# Side-chain replacements in a minibinder against a Cnidarian histone-fold protein

The target was a transcription factor CBF/NF-Y/archaeal histone domain-containing protein from Cnidaria.

Target sequence: MAAEESENMATQDNNDEELHPATQEEEKPSRMTQFPQTRVRNMMKLDPDLQLANKEAVFLVTRAAELFVEYFAKASYKKTIQGKRKTIQKKDLDATVDDNDEVAFLEGVLD

Starting binder sequence: SDELEEELQEIFAEYGDDPKAFVNAVAERFPDKLGMSADKLLELFGEIAKENPEDVLELAKEVAEENQ

The two are predicted to dock like this:
């Protein structure tokens, strides 16, 4: 799979039949989960309170976690703006953990 | 998973500014596929985030860039 641009899959394969100039691209998949599902599955299998760790359960937990982190990131970005900065920093995430009970369990996440 | 992704995006579009409501809605939407409480789901989110700090930071930077 080649992703020179967002959906530029013009390279149908990476064999020697490809006439386009080959570029070494970063492995940033456009639709894959950010958190490794294998790691999430293992975590769920070890949890004595959980009964399900099948493919659909792991996907739902993984994707919902990423969406939850998106909320956390948006809340943290408000602190970046309040500090008159353009780039989110660790201190913004830490301050959000300190201010919001809903994410207090994330204390130390970036340590 | 395409159908599950679409359902999650619908829930996020409705509840994305209220994280407790979002987690509650996910747990209620998929009782058979998840089989866990909202509190348990939130606990897992914390464990996942703490196991993957670089991914959390990457997501946060992407969100910040999209909301400038």
């Amino acid at each position: 799979m080649a992703a020179e641009e967002s959906e530029n899959m013009a390279t149908q394969d990476n064999n020697d039949e490809e006439l386009h100039p080959a570029t070494q691209e970063e492995e940033k998949p456009s639709r894959m989960t950010q958190f490794p599902q294998t790691r999430v599955r293992n975590m769920m299998k070890l949890d004595p309170d959980l009964q399900l760790a099948n493919k659909e359960a792991v996907f739902l937990v993984t994707r919902a976690a990423e969406l939850f982190v998106e909320y956390f990131a948006k809340a943290s970005y408000k602190k970046t703006i309040q500090g008159k900065r353009k780039t989110i920093q660790k201190k913004d995430l830490d301050a959000t953990v300190d201010d919001n009970d809903e994410v207090a369990f994330l204390e130390g996440v970036l340590d | 998973s395409d159908e599950l992704e679409e359902e999650l995006q619908e829930i996020f579009a409705e509840y994305g500014d209220d994280p407790k409501a979002f987690v509650n809605a996910v747990a209620e939407r998929f009782p058979d596929k998840l089989g866990m409480s909202a509190d348990k789901l939130l606990e897992l989110f914390g464990e996942i985030a703490k196991e993957n700090p670089e991914d959390v930071l990457e997501l946060a930077k992407e969100v910040a860039e999209e909301n400038q």

All structures and outcomes reflect a prediction model's view of the interface, not laboratory measurements.

## Helix 3 and its neighbours

Trial 1 introduced L44Y/K61Q. Binder Leu44, in helix 3, lay against target Leu50 and Val61, while Lys61, in helix 4, grazed target Ile88. The model indicated improved binding. Tyr44 additionally reached target Met43, Met44 and Asp47, hydrogen bonding to the last, and Gln61 hydrogen bonded to the target's Ile88 backbone. Either replacement could have contributed. The variant became the parent sequence, the basis for further replacement and comparison.

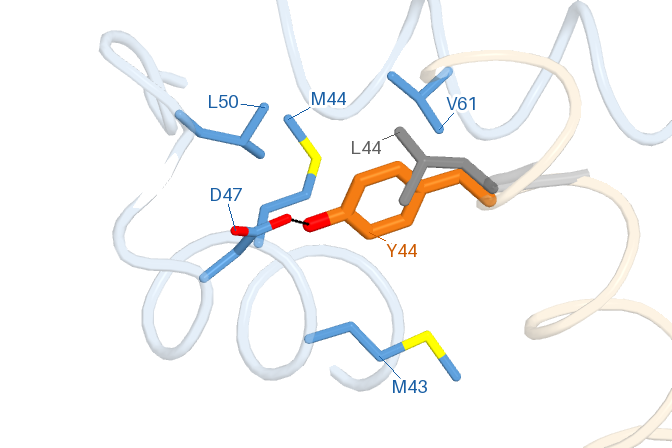
L44Y near target Met43, Met44, Asp47, Leu50 and Val61, with the old side chain gray, the new one orange and target residues blue. Throughout, dashed lines are the polar contacts of just the one model drawn; the text goes by what most predictions agree on, which may be fewer bonds.

Trial 2 made A49L in helix 3, where the alanine had only marginal contact with target Leu106 and Val109. The mutant was predicted to bind more avidly than the parent sequence. Leu49 nestled among target Phe35, Phe68, Val69 and Leu106, probably filling a hydrophobic space that a methyl group had left open. It was carried forward, giving the parent sequence L44Y/A49L/K61Q.

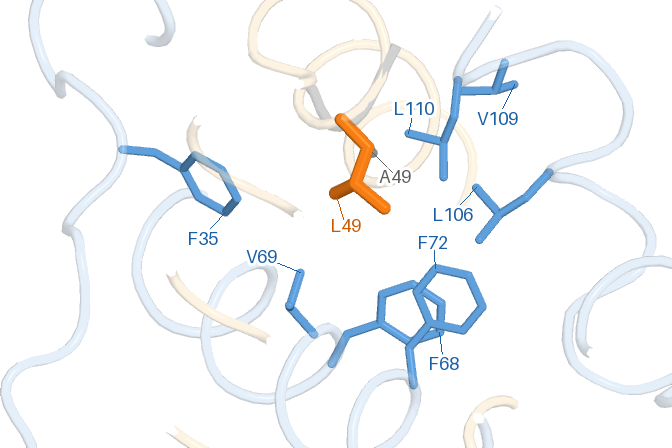
A49L among target Phe35, Phe68, Val69, Phe72 and Leu106.

Trial 3 combined D2S/Y44A. Binder Asp2, in helix 1, had no stable target contact, whereas Tyr44 spanned target Met43, Met44, Asp47, Leu50 and Val61. Predicted binding was preserved. Ser2 remained free, and Ala44 only brushed target Met43 and Val61. The tyrosine's contacts therefore appeared dispensable with Leu49 present. Neither replacement was kept.

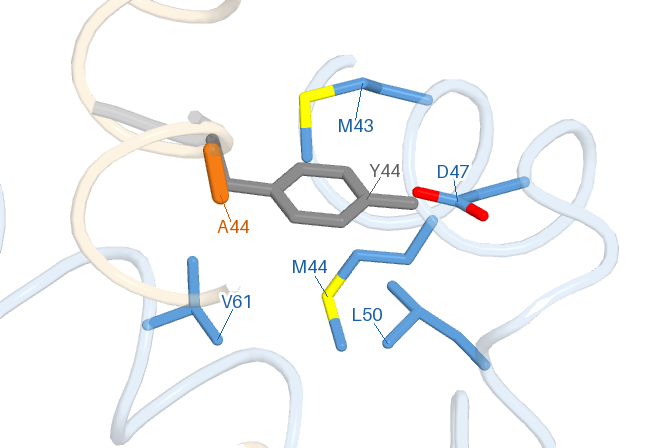
Y44A beside target Met43, Met44, Asp47, Leu50 and Val61.

## Helices 1 and 2 and the adjoining loops

Trial 4 introduced P19F/E66L. Binder Pro19, in helix 2, rested on target Phe68, Tyr71 and Glu102, and Glu66, in helix 4, had no persistent partner. The variant was expected to associate as readily as the parent sequence. Phe19 kept both aromatic neighbours, added target Phe105 and formed a backbone hydrogen bond with target Glu102, while Leu66 met target Met32. The added contacts did not explain the unchanged outcome, and the pair was set aside.

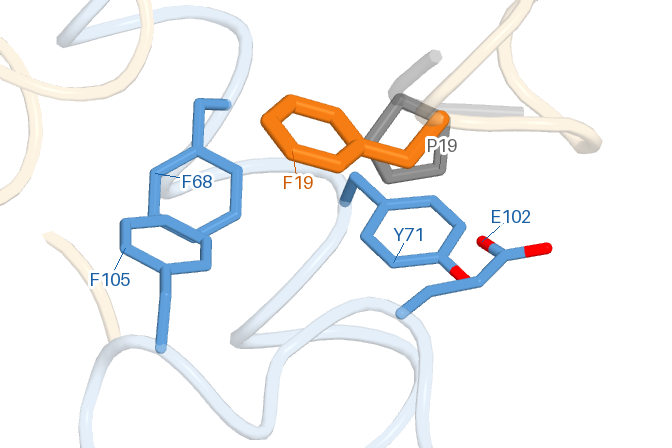
P19F near target Phe68, Tyr71, Glu102 and Phe105.

Trial 5 made E5K/G16P. Binder Glu5, in helix 1, contacted target Phe59 and formed a salt bridge with target Arg63; the loop residue Gly16 skimmed target Tyr71. The model indicated unaltered binding. Lys5 retained the Phe59 contact without the salt bridge, and Pro16 stayed marginal. That ion pair probably contributed little, as is common when water competes for the charges. The parent sequence was retained.

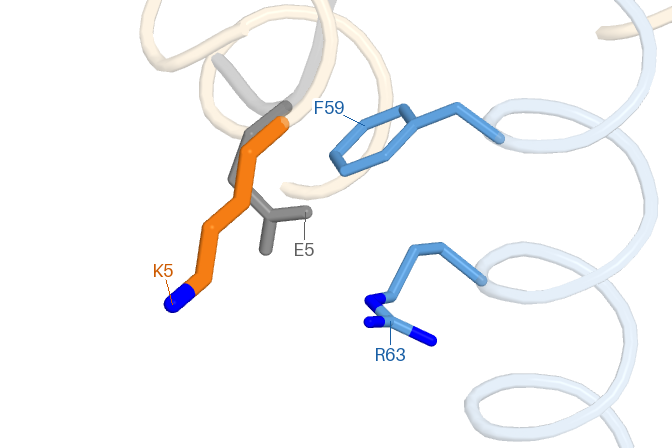
E5K beside target Phe59 and Arg63.

Trial 6 made L34I in the loop between binder helices 2 and 3, where the leucine leaned on target Leu60. The mutant was predicted to bind just as the parent sequence did. Ile34 touched target Leu60 and Val61, suggesting that this nonpolar patch accepted either branching pattern. It was not adopted.

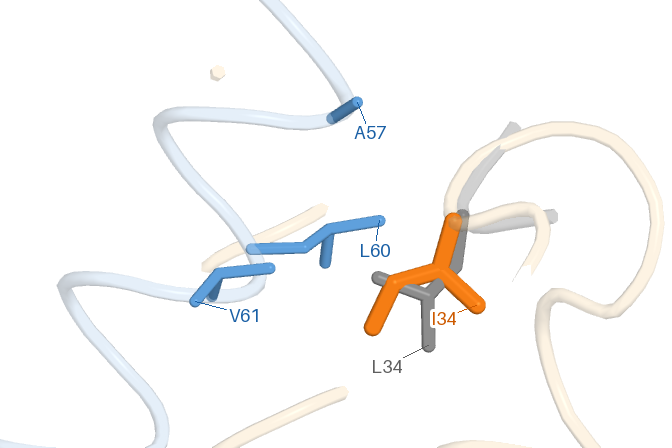
L34I near target Ala57, Leu60 and Val61.

## Helix 4 and the connecting loops

Trial 7 introduced V63I in helix 4, where the valine lay along target Glu70, Ala73 and Lys74. Modelled binding was preserved. Ile63 kept these neighbours and reached target Val69, but one extra carbon apparently buried too little surface to matter. Valine was retained.

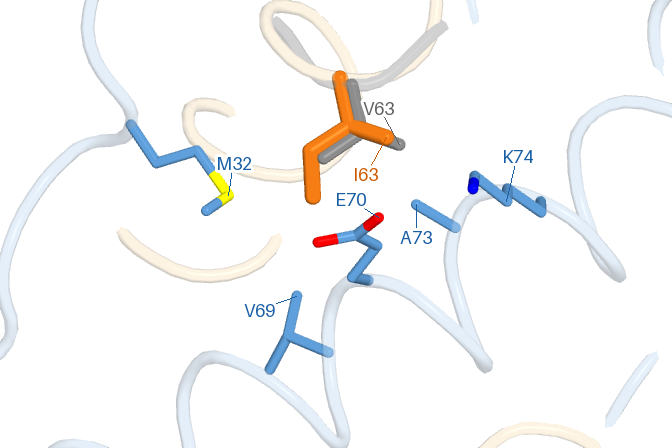
V63I near target Val69, Glu70, Ala73 and Lys74.

Trial 8 made F30V at a binder loop position that contacted target Leu60. The variant was expected to associate as readily as the parent sequence. Val30 still reached that leucine, so a smaller hydrophobic group seemed sufficient. The replacement was not kept.

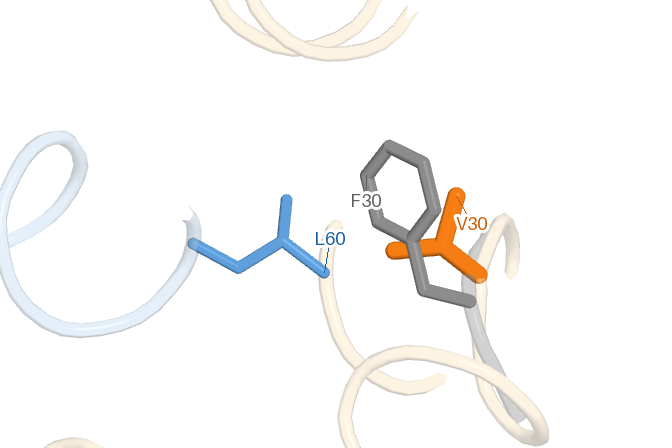
F30V beside target Leu60.

Trial 9 made E58N in helix 4, where the glutamate had no lasting target contact. The model indicated unaltered binding. Asn58 likewise found no partner, consistent with a position whose charge mattered little to the interface. The parent sequence stood.

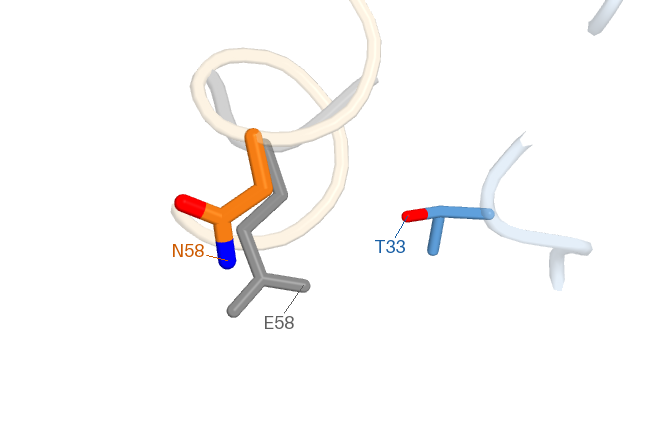
E58N near target Thr33.

Trial 10 introduced L34Y at the loop leucine that rested on target Leu60. The mutant was predicted to bind less avidly than the parent sequence. Tyr34 left Leu60 for target Glu56 and Ala57, hydrogen bonding to the glutamate. Binder Lys33 lost target Glu56, and binder Leu49 lost target Phe35 and Phe68. The new polar bond probably failed to offset the lost hydrophobic contact, and the variant was discarded.

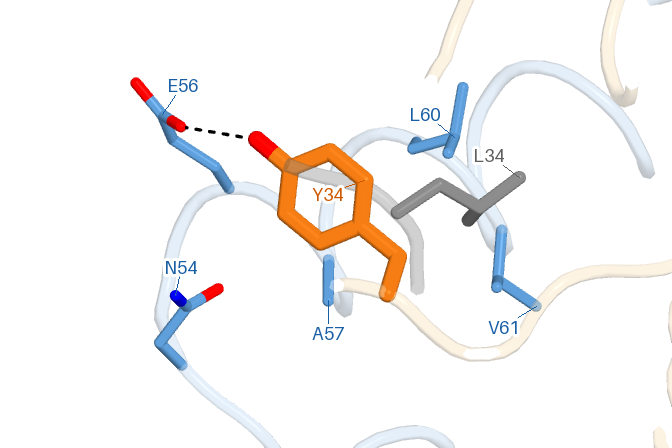
L34Y near target Glu56, Ala57, Leu60 and Val61.

Trial 11 made D17N in the loop before helix 2, where the aspartate only grazed target Tyr71. Predicted binding was preserved. Asn17 was equally peripheral, which suggested that the negative charge did little there. It was not carried forward.

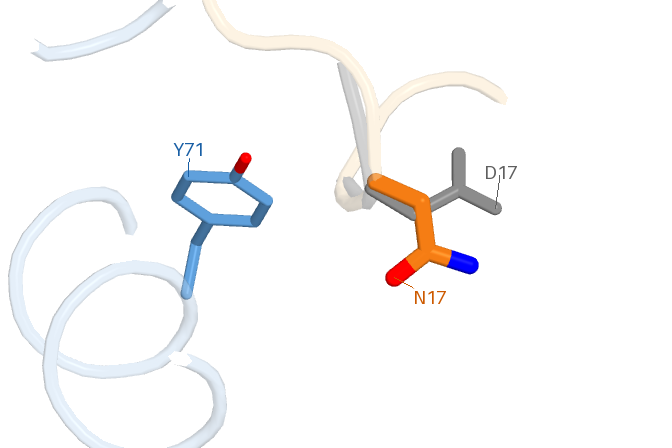
D17N near target Tyr71.

Trial 12 combined L34F/E58D, replacing the leucine against target Leu60 and the unpartnered helix 4 glutamate. The variant was expected to associate as readily as the parent sequence. Phe34 covered target Ala57, Leu60 and Val61, and Asp58 touched target Thr33. Like isoleucine, phenylalanine held on to Leu60, so the tyrosine's penalty more plausibly arose from its hydroxyl than its ring, although E58D complicated the comparison. Neither replacement was adopted.

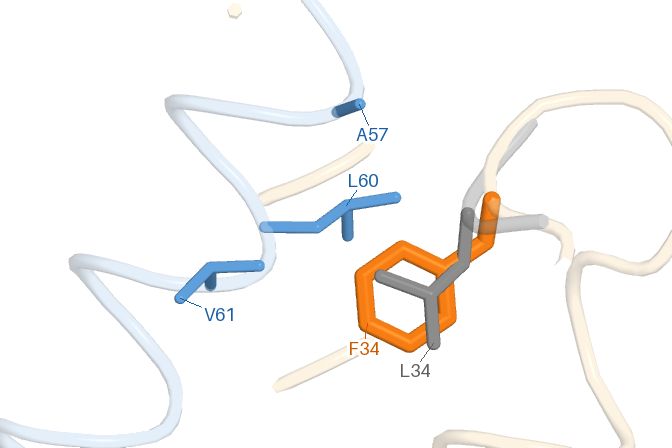
L34F beside target Ala57, Leu60 and Val61.

## The target-facing side of helix 3

Trial 13 made F45Y. Binder Phe45 sat among target Ala64, Ala65, Phe68 and Phe105. The model indicated impaired binding. Tyr45 kept those contacts and hydrogen bonded to the target's Ala64 backbone, while binder Val56 lost target Leu110 and binder Gln68 lost its hydrogen bond to target Tyr77. Placing a hydroxyl in this nonpolar site probably cost more than its bond returned. Phenylalanine was retained.

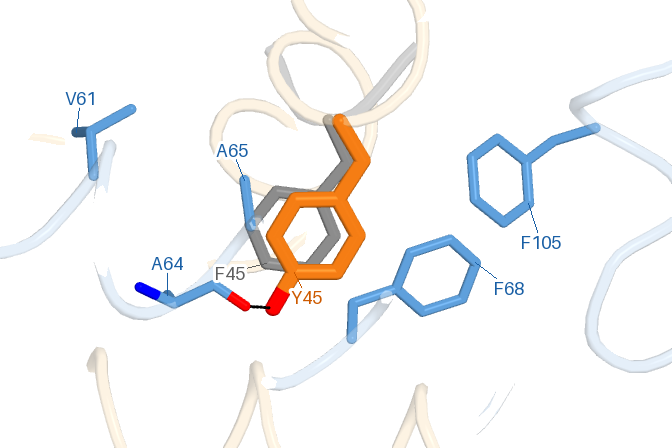
F45Y among target Val61, Ala64, Ala65, Phe68 and Phe105.

Trial 14 introduced L42I/I48T. Binder Leu42 contacted target Phe105, and Ile48 lay among target Phe35, Val40, Met43 and Ala65. The mutant was predicted to bind far less avidly than the parent sequence. Ile42 maintained its contact, but Thr48 kept only Phe35. A smaller, polar residue in a hydrophobic pocket was the likelier cause, although neither replacement was tested alone. Both were discarded.

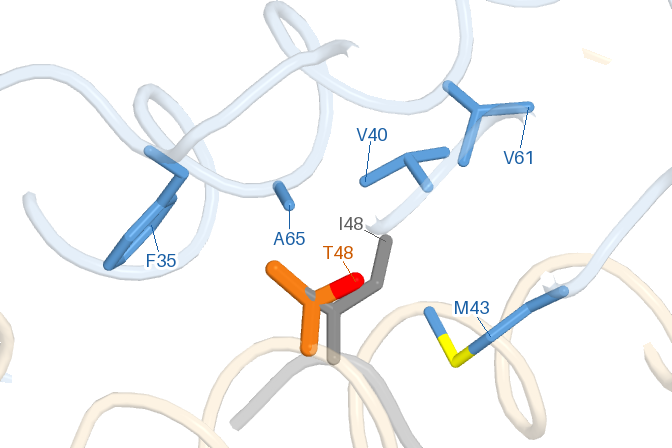
I48T among target Phe35, Val40, Met43, Val61 and Ala65.

## The flanks of the interface

Trial 15 made E62K in helix 4, where the glutamate brushed the target loop residues Met32 and Thr33. Modelled binding was preserved. Lys62 settled against Thr33, and with no salt bridge made or broken, the sign of the charge seemed unimportant. The parent sequence was kept.

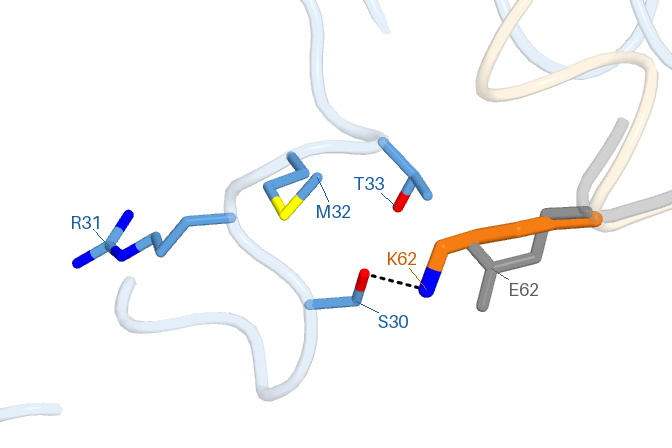
E62K near target Ser30, Arg31, Met32 and Thr33.

Trial 16 introduced D17K at the loop aspartate that skimmed target Tyr71. The variant was expected to associate as readily as the parent sequence. Lys17 approached target Tyr71 and Glu102 only marginally and formed no salt bridge. Together with D17N, this suggested indifference to charge at this position, and the aspartate was retained.

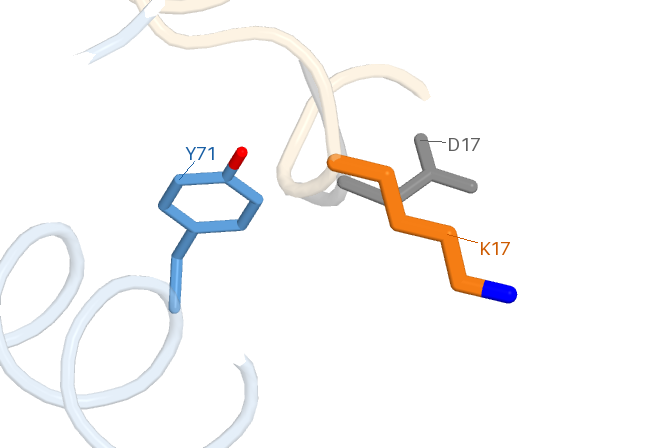
D17K near target Tyr71.

Trial 17 combined F22H/K33L. Binder Phe22, in helix 2, lay against target Ala64 and Leu67, and the loop residue Lys33 contacted target Glu56. The model indicated impaired binding. His22 had no stable target contact, whereas Leu33 touched target Glu56 and Ala57. Binder Leu4, Phe12 and Met36 each lost a contact as well. Loss of the phenylalanine's hydrophobic packing was a plausible cause, but an effect of K33L could not be excluded. The variant was rejected.

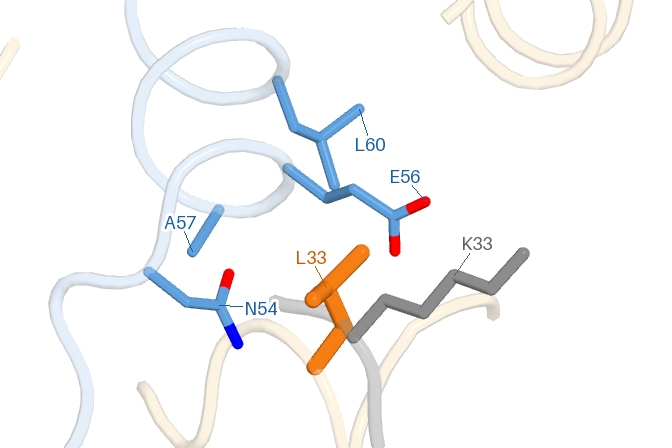
K33L near target Asn54, Glu56, Ala57 and Leu60.

## The complete interface

The best design overall was L44Y/A49L/K61Q, from trial 2. It was predicted to bind far better than the starting design, and its interface was modelled with confidence.

Final binder sequence: SDELEEELQEIFAEYGDDPKAFVNAVAERFPDKLGMSADKLLEYFGEILKENPEDVLELAQEVAEENQ

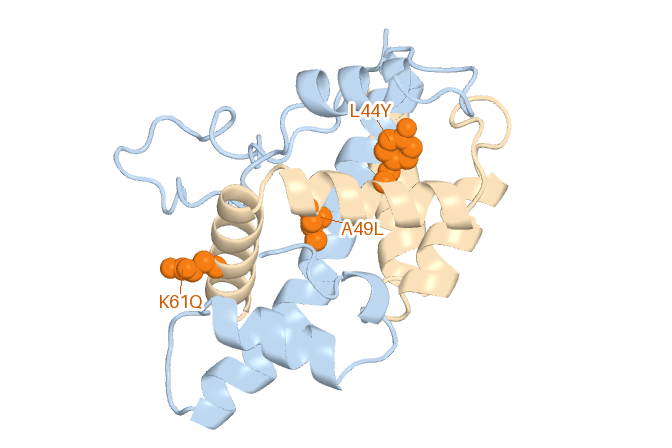
The final complex, with the target pale blue, the binder pale orange and side chains differing from the start shown as orange spheres.

The predictions favored a hydrophobic core on binder helix 3: leucine rather than alanine at 49 against target Phe35, Phe68, Val69 and Leu106, and phenylalanine rather than tyrosine at 45 against target Ala64, Ala65, Phe68 and Phe105. Paired replacements less directly supported isoleucine at 48, facing target Phe35, Val40, Met43 and Ala65, and phenylalanine at 22, facing target Ala64 and Leu67. Binder position 34 suited a nonpolar residue that stayed on target Leu60, whether leucine, isoleucine or phenylalanine.

Binder Tyr44 and Gln61 helped as a pair, although the tyrosine later appeared dispensable. Positions 5, 17, 58 and 62 tolerated changes in charge, and positions 19, 30 and 63 accepted other nonpolar residues without predicted gain. Overall, the predictions favored filling the target's hydrophobic pockets with nonpolar side chains and avoiding hydroxyls or other polar groups at binder positions 34, 45 and probably 22 and 48, even where a new hydrogen bond could form.